# Design review: a minibinder for an Actinomycetota VWA domain-containing protein

Target sequence: MTNIPNPKITHMYILVDRSGSMESIANDVIGGFNTTISDQQANGPDAKLTVIQFDSQDPAAVMCAGIPILEMNRLDRSTYQPRGGTPLLDATGLLIGRIRVEQAARVANGLAEEDVVFITITDGQENQSREYNLARITQLVNECKAAGWTFVYMSADINAYADAAAMGYDRGSTQHFAATADGAGKAFTSMSRNMSNMRDKKRRMEEFDSREFFETGKDAEDNS

Starting binder: MSYREREAEWFYEFLMPFAKTGPPEAVEVVLDELEKIVRDYGDEDVLEEFERIRREVREELRRR

The predicted pose of the binder on its target:
Amino acid sequence: MTNIPNPKITHMYILVDRSGSMESIANDVIGGFNTTISDQQANGPDAKLTVIQFDSQDPAAVMCAGIPILEMNRLDRSTYQPRGGTPLLDATGLLIGRIRVEQAARVANGLAEEDVVFITITDGQENQSREYNLARITQLVNECKAAGWTFVYMSADINAYADAAAMGYDRGSTQHFAATADGAGKAFTSMSRNMSNMRDKKRRMEEFDSREFFETGKDAEDNS
Amino acid sequence: MSYREREAEWFYEFLMPFAKTGPPEAVEVVLDELEKIVRDYGDEDVLEEFERIRREVREELRRR
């Protein structure tokens, strides 16, 4: 066996809102995940998926953790049942912490760092957090962006862009969508297409501006 | 089980296999990162649970 390091992996960490208001688009969220899984499987084996859902009962409920994309099964309503409130700041802080520990452990064990993509999907504003405040989350997000993580924010809330900006997300990596089948479908399609574009560019050693994640997707949404 | 208790269980299950096979200095770096996360909570119960996990991980390192 050679000592050549393994290729860099894109690790998609998806933080998905499971608050009660998400029930109105729950099937569309599941459909969007399944389409994203299919698209990313077709893009190649060099990706992993971790999906964490959050609500007021559990800000860090693991749906799947570190699953190689080609091994990922389709999701259904048995694993996504909206309830409760929206502890967005706690969920964000907890997942950032988890990722930092995981990546530190990989490097410490002689493995290559992964390309971390942090994706938040929500339909509401923060309202239930107990442990993290906005200033701390903004600090963490900025530190992780400086460390090379890509932060993506998808929200059905009318204040999506202001909320994302307050947490440190870049506007070009924030996408508002209507809380309808059509709006959710367009948002997931855009996210999946831009994820594939990012993975393609990373393989070709081309620059990808993580602050402008949705620029191509916004054009696509205008045409559909 | 509270989500704090479940998070502590996750940290333990994640760290203990690493403590058995990972380089000792690397395990300590991971413990340092985890401490930063735990202290952000400001919750004494969470910190106390982390201290217990840290002791168990360090004991495993000494057995190697």
């Amino acid at each position: 066996m050679t000592n050549i390091p393994n290729p860099k992996i894109t690790h998609m960490y998806i933080l998905v809102d499971r608050s009660g208001s998400m029930e109105s688009i729950a099937n569309d969220v599941i459909g969007g995940f399944n389409t994203t899984i299919s698209d990313q499987q077709a893009n190649g084996p060099d990706a992993k998926l971790t999906v964490i859902q959050f609500d007021s009962q559990d800000p860090a409920a693991v749906m799947c953790a570190g699953i190689p994309i080609l091994e990922m099964n389709r999701l259904d309503r048995s694993t996504y049942q909206p309830r409760g409130g929206t502890p967005l700041l706690d969920a964000t802080g907890l997942l950032i912490g988890r990722i930092r520990v995981e990546q530190a452990a990989r490097v410490a064990n002689g493995l290559a760092e992964e390309d971390v993509v942090f994706i938040t999907i929500t339909d509401g504003q923060e309202n239930q957090s107990r442990e993290y405040n906005l200033a701390r989350i903004t600090q963490l997000v900025n530190e992780c962006k400086a460390a090379g993580w890509t932060f993506v924010y998808m929200s059905a809330d009318i204040n999506a862009y202001a909320d994302a900006a307050a947490m440190g997300y870049d506007r070009g990596s924030t996408q508002h969508f209507a809380a309808t089948a059509d709006g959710a479908g367009k948002a997931f399609t855009s996210m999946s297409r831009n994820m594939s574009n990012m993975r393609d560019k990373k393989r070709r050693m081309e620059e990808f501006d993580s602050r402008e994640f949705f620029e191509t997707g916004k054009d696509a949404e205008d045409n559909s | 089980m509270s989500y704090r208790e479940r998070e502590a269980e996750w940290f333990y299950e994640f760290l203990m296999p690493f403590a058995k096979t990972g380089p000792p200095e690397a395990v300590e770096v991971v413990l340092d990162e985890l401490e930063k996360i735990v202290r952000d909570y400001g919750d004494e119960d969470v910190l106390e649970e982390f201290e217990r996990i840290r002791r168990e991980v360090r004991e495993e390192l000494r057995r190697r």

Nothing here has been tested in the lab: all structures and effects on binding are model predictions.

## The loop after helix 1

Round 1 makes the binder change Gly22Ser, which is predicted to strengthen binding greatly. Gly22, in the loop between the first two helices, only grazes target Asn109, whereas serine forms a hydrogen bond with it. That bond plausibly secures this edge of the interface. Binder helix 2 also gains packing, with Glu33 against target Ala104 and Ile37 against target Arg100. This design becomes the current lead.

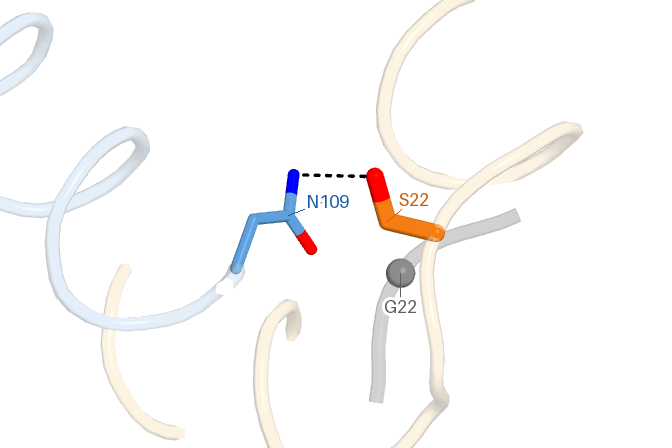
Gly22Ser beside target Asn109, with the old side chain in gray, the new one in orange and the target in blue. Dashes in these pictures mark polar contacts in a single prediction; a bond that most other predictions lack is treated as absent in the text.

## The aromatic face of helix 1

Round 2 combines Tyr3Ser, Trp10Phe and Val46Ile, and the result is predicted to bind better. Trp10 lies against target Arg98, Val101 and Glu102. With a shift in pose, the smaller Phe10 settles among target Ile52, Ala60, Val62, Leu94, Leu95 and Arg98, and makes a backbone hydrogen bond with Arg98. This mostly hydrophobic pocket seems well suited to a ring with no polar atom.

Ser3 trades the tyrosine's contacts with target Ser56, Pro59, Asp90 and Glu131 for a hydrogen bond to target Arg130, while position 46 in helix 3 has no stable contact either way. Phe10 is an attractive explanation, but its contribution is not isolated. All three changes carry forward.

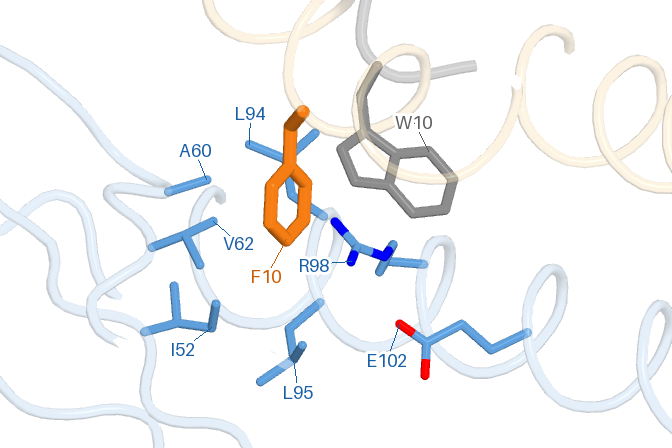
Trp10Phe among target Ile52, Ala60, Val62, Leu94, Leu95, Arg98 and Glu102.

Round 3 pairs Arg6Met with Phe11Leu, which together are predicted to be very harmful. In the current lead, Arg6 forms a salt bridge with target Asp58, and Phe11 covers target Gly97, Arg98 and Val101. Methionine lacks the charge and leucine the broad ring, so either could be responsible. The variant cannot be placed reliably on the target, leaving its contacts unknown, and it is dropped.

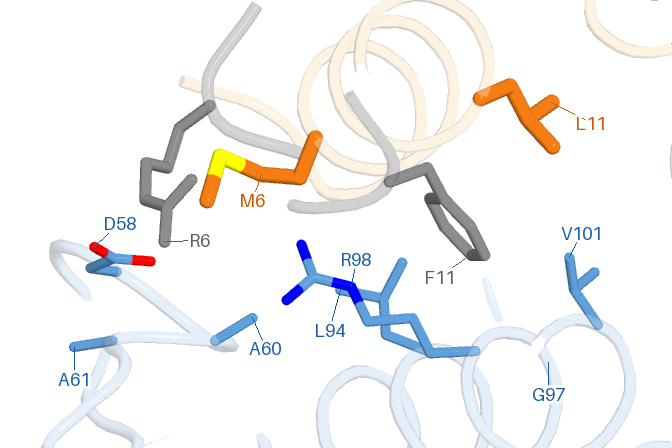
Arg6Met and Phe11Leu with target residues including Asp58, Gly97, Arg98 and Val101.

## The end of helix 2

Round 4 introduces Ile37Val and Tyr41Met, a pair predicted to be helpful. Val37 keeps the contact with target Gly97 and also meets target Arg100. In the following loop, Met41 stays on target Tyr132 but gives up the tyrosine's packing against target Glu131.

The salt bridges rearrange as well. Binder Glu13 pairs with target Arg98 and binder Asp40 with target Arg100, while binder Arg4 and Arg6 lose their bridges to target Glu131 and Asp58. The slimmer side chains may let the binder sit more snugly against the target's arginine-bearing helix. Both changes enter the current lead.

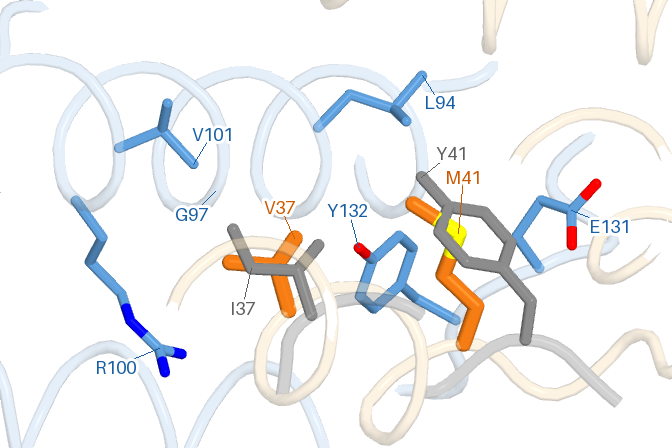
Ile37Val and Tyr41Met near target Gly97, Arg100, Glu131 and Tyr132.

## Along helix 1 and into helix 2

Round 5 tries Arg4Met, Phe11Met and Glu13Gln, and the variant is predicted to bind much worse. None of the new side chains holds a contact with the target. Phe11's packing on target Leu94, Gly97, Arg98 and Val101 disappears, as do Glu13's contact with target Val62 and its bridge to Arg98. These losses probably outweigh any relief from removing Arg4's positive charge near target Arg130. The current lead stays.

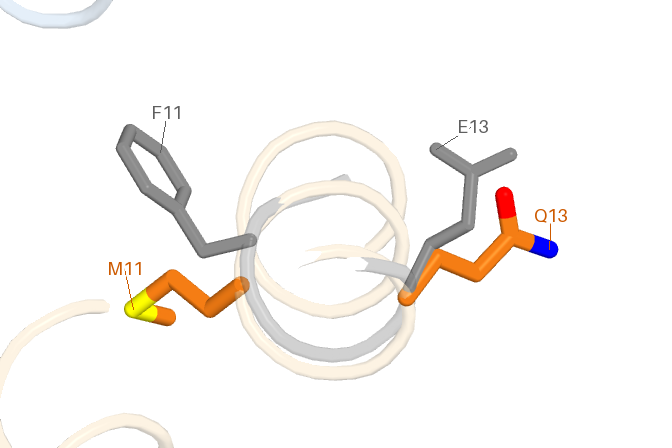
Phe11Met and Glu13Gln, with the old binder laid onto the new pose and no target residue near enough to draw.

In round 6, Glu7Tyr alone is predicted to weaken binding sharply. Glu7 looks uncomfortable, since it packs against target Leu94 and Glu131 with its negative charge near those of target Asp90 and Glu131. Tyrosine removes that repulsion, keeps Leu94 and hydrogen-bonds to target Tyr132. However, the binder moves, and Phe10 loses target Ile52 and Ala60. A local gain seems to come at the expense of the pocket, and Glu7 is retained.

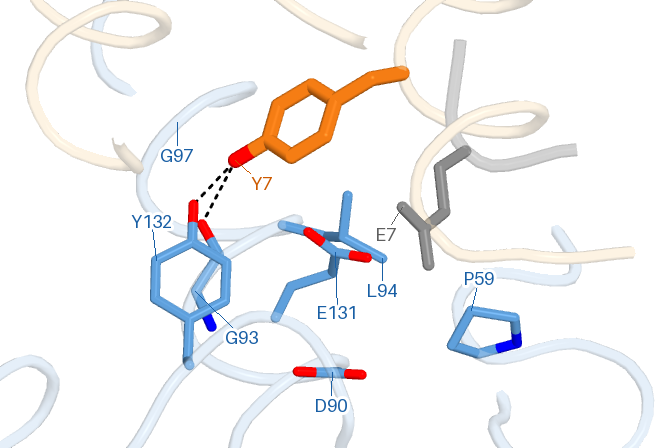
Glu7Tyr with target residues including Asp90, Leu94, Glu131 and Tyr132.

Round 7 makes Met16Arg in helix 1, which is predicted to be harmful. Neither side chain engages the target consistently. Elsewhere, binder Arg4 and Arg6 regain their salt bridges, and Glu7 exchanges packing on target Glu131 for target Arg98. These contacts do not clearly explain the decline, and the change is not kept.

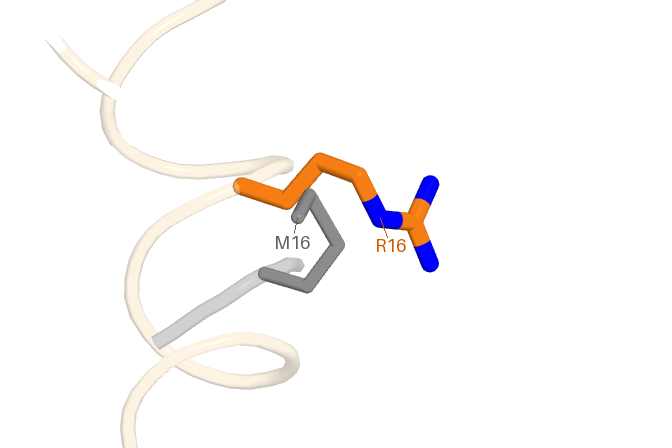
Met16Arg, with no target residue close enough to show.

Round 8 tests Pro24Ala at the start of helix 2, and it is predicted to be harmless, with no real gain. Neither proline nor alanine maintains a target contact here, which fits the outcome. The current lead keeps its proline.

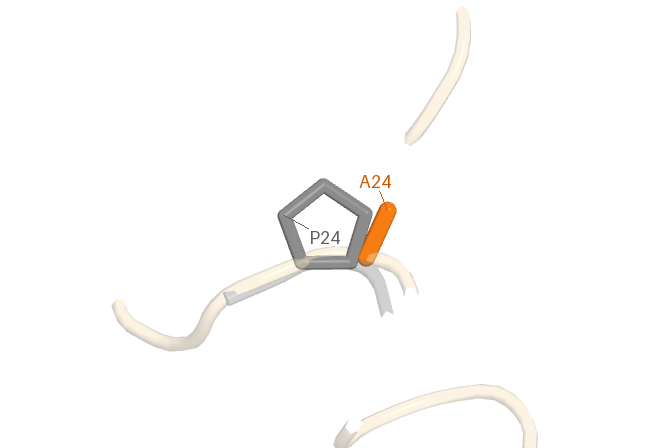
Pro24Ala, with no target residue in drawing range.

## The paired faces of helices 1 and 2

Round 9 brings together Arg6Gln, Glu7Trp and Asp40Trp, which are predicted to weaken binding substantially. Gln6 hydrogen-bonds to target Asp58, which the arginine packs against, and Trp7 lies on target Leu94 and Gly97. Trp40 touches target Arg100 and Glu143 but cannot reproduce the aspartate's salt bridges to target Arg100 and Arg136. The pose shifts, taking Phe10 away from target Ile52, Ala60 and Val62. The resemblance to round 6 suggests that a bulky ring at position 7 unseats Phe10, though the lost bridges may also matter. Nothing carries forward.

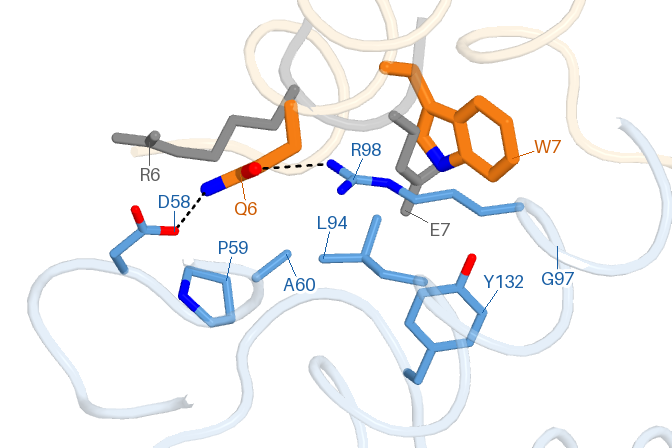
Glu7Trp and Arg6Gln near target Asp58, Leu94 and Gly97, with the old binder laid onto the new pose.

With Pro23Ser and Val30Met, the round 10 design is predicted to bind far worse. Ser23 loses the loop proline's faint contact with target Asn109. Met30 reaches target Ala108 in addition to the valine's partner, Ala105, and the binder shifts. A longer side chain may crowd this flat alanine surface, or the loop may need proline's rigidity. The round cannot separate these possibilities, and both changes are set aside.

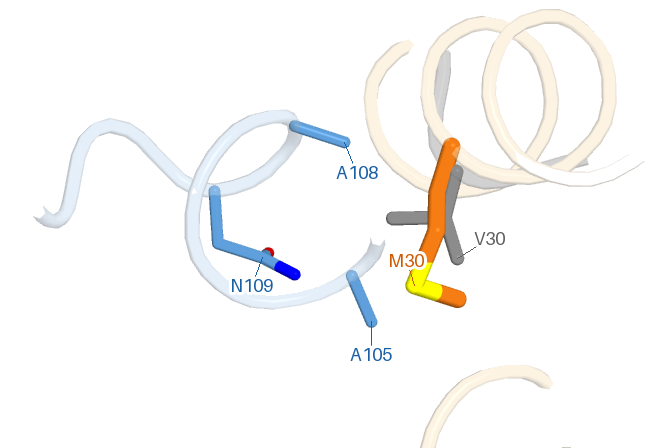
Val30Met by target Ala105, Ala108 and Asn109, with the old binder superimposed on the new pose.

Round 11 applies Ser3Trp, Phe11Leu and Ile46Leu, a set predicted to be very harmful. Trp3 gains packing on target Pro59 and Glu131, where serine merely brushes target Arg130. Leu46 loses a marginal contact with target Glu131, and Leu11 holds none of the phenylalanine's contacts. Losing that ring is the likeliest cost, as rounds 3 and 5 also suggest. The current lead is unchanged.

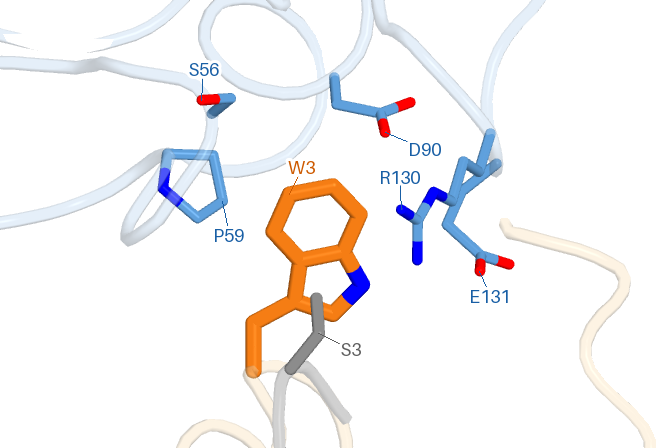
Ser3Trp with target Ser56, Pro59, Asp90, Arg130 and Glu131.

Round 12 makes the single change Glu33Asp in helix 2, and it is predicted to weaken binding greatly. Glu33 lies along target Arg100, Val101 and Ala104 and forms a salt bridge with Arg100. Aspartate, one methylene shorter, keeps only Ala104, and binder Val37 also loses target Arg100. Since the charge is the same, reach appears to be what matters. Glu33 stays.

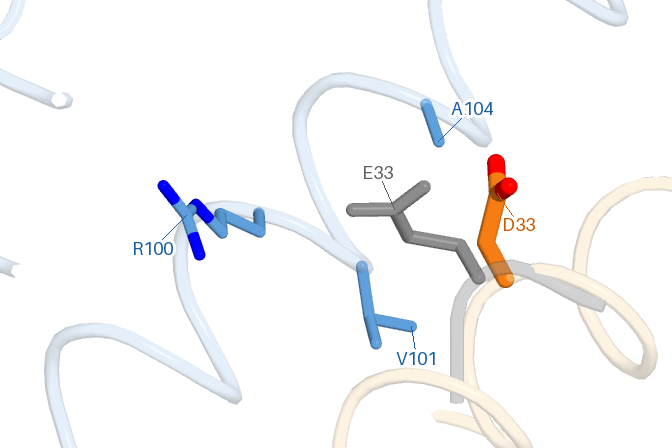
Glu33Asp opposite target Arg100, Val101 and Ala104.

Round 13 combines Arg4Tyr, Lys36Trp and Asp40Tyr, giving a design predicted to bind much worse. Tyr4 only skims target Glu131. Trp36 packs against target Arg100, Leu140 and Glu143, where lysine scarcely reaches Arg100. Tyr40 rests on target Gln139 and Leu140 but forfeits the bridges to target Arg100 and Arg136. As in round 9, added aromatic surface seems a poor substitute for an acid facing these arginines. The changes are discarded.

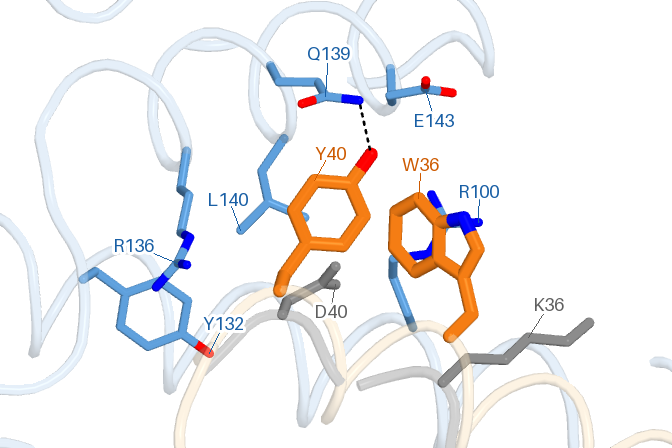
Asp40Tyr and Lys36Trp near target Arg100, Arg136, Gln139, Leu140 and Glu143.

In round 14, Phe11Val, Ala26Tyr and Ile46Met are together predicted to be severely harmful. No dependable pose emerges, so only the old contacts offer clues. Valine is probably too small to cover Phe11's patch, and tyrosine may not fit where Ala26 meets target Ala108. Ile46 has little contact to lose. The current lead stands.

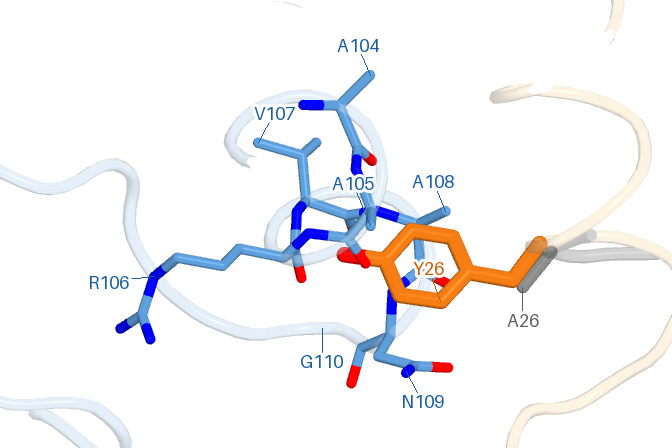
Ala26Tyr beside target residues Ala104 through Gly110, with the variant laid onto the earlier design's pose.

## The amino-terminal edge

Round 15 pairs Arg4Ser with Val57Ile, and binding is predicted to stay about the same. Ser4 removes the positive charge near target Arg130 and lightly touches target Glu131, with which binder Asp43 gains a backbone hydrogen bond. Binder position 57, in helix 3, has no lasting target contact in either form. Arg4 therefore seems dispensable, but neither change is adopted.

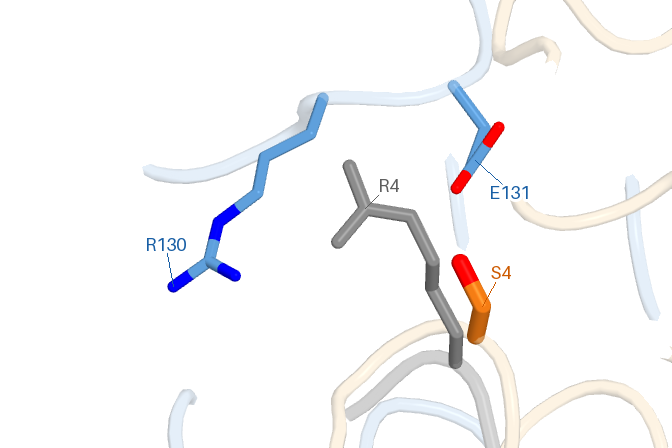
Arg4Ser next to target Arg130 and Glu131.

Round 16 introduces Arg4Ile, Glu7Asp and Phe18His, which are predicted to weaken binding markedly. Ile4 makes only glancing contact with target Glu131. Asp7 keeps target Leu94 and remains near Glu131's charge without packing against it, while His18 retains the phenylalanine's contact with target Ala105. Farther away, binder Glu33 loses its packing and bridge with target Arg100, and binder Gly42 loses its backbone hydrogen bond to target Glu131. These indirect losses may explain the result, but cannot be traced to one change. All three are dropped.

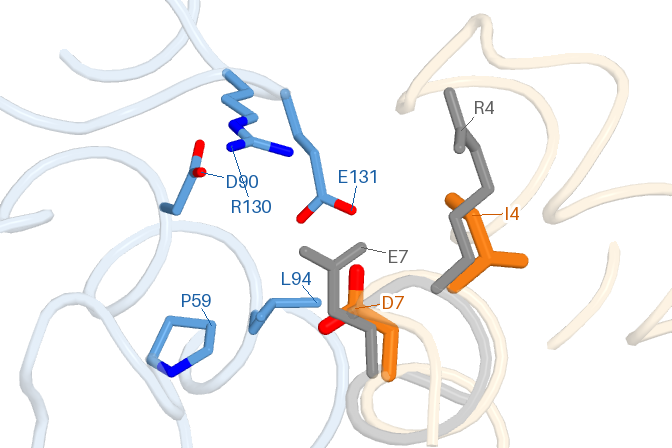
Glu7Asp and Arg4Ile with target Pro59, Asp90, Leu94, Arg130 and Glu131.

Round 17 makes Ser2Thr, which is predicted to be neutral. Neither small polar residue, just ahead of helix 1, has a persistent contact with the target. The current lead keeps Ser2.

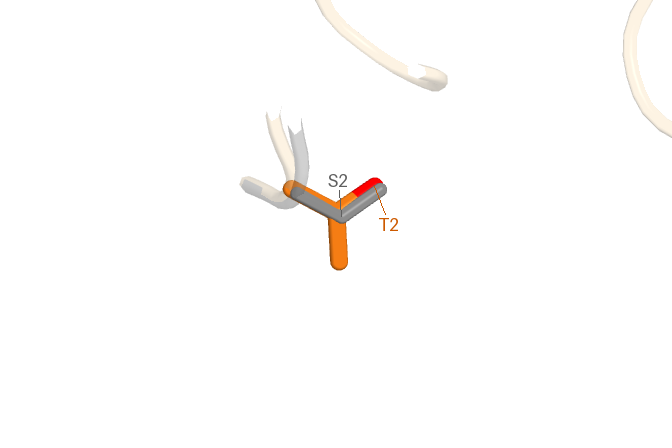
Ser2Thr, with no target residue near enough to appear.

## The whole interface

The best design is the one from round 4, carrying Tyr3Ser, Trp10Phe, Gly22Ser, Ile37Val, Tyr41Met and Val46Ile. It is predicted to bind much better than the starting binder, and its interface is modelled with confidence.

Final binder: MSSREREAEFFYEFLMPFAKTSPPEAVEVVLDELEKVVRDMGDEDILEEFERIRREVREELRRR

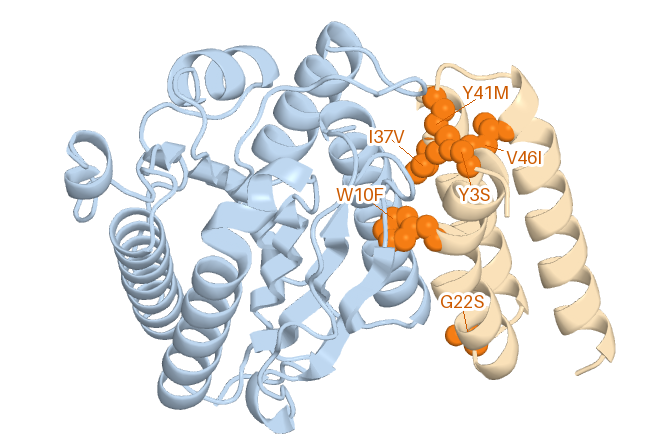
The final complex, with the target in pale blue, the binder in pale orange and the side chains that differ from the start as orange spheres.

The predictions favor an aromatic core on binder helix 1. Phe10 fills the pocket around target Ile52, Ala60 and Val62, while Phe11 and Phe14 cover the target helix around Arg98 and Val101. Every design without Phe11 is predicted to bind much worse, although each carries other changes too. In the next loop, the clearest single gain comes from a small hydrogen-bonding residue, Ser22, facing target Asn109.

Around the core, the predictions favor acids that can reach the target's arginines: Glu13 for Arg98, Glu33 for Arg100, and Asp40 for Arg100 and Arg136. Only Glu33 is tested alone, and there aspartate appears too short. Combined changes also point to compact nonpolar residues at binder positions 26, 30 and 37, with methionine at 41 against target Tyr132.

The predictions argue against replacing Glu7 merely because it sits near target acids, trading Asp40 for an aromatic ring, or adding bulk that draws Phe10 out of its pocket. Binder positions 2, 4, 24 and 57 each accept a modest change without predicted benefit, but Met16Arg shows that even a position with no stable target contact cannot be assumed free to vary.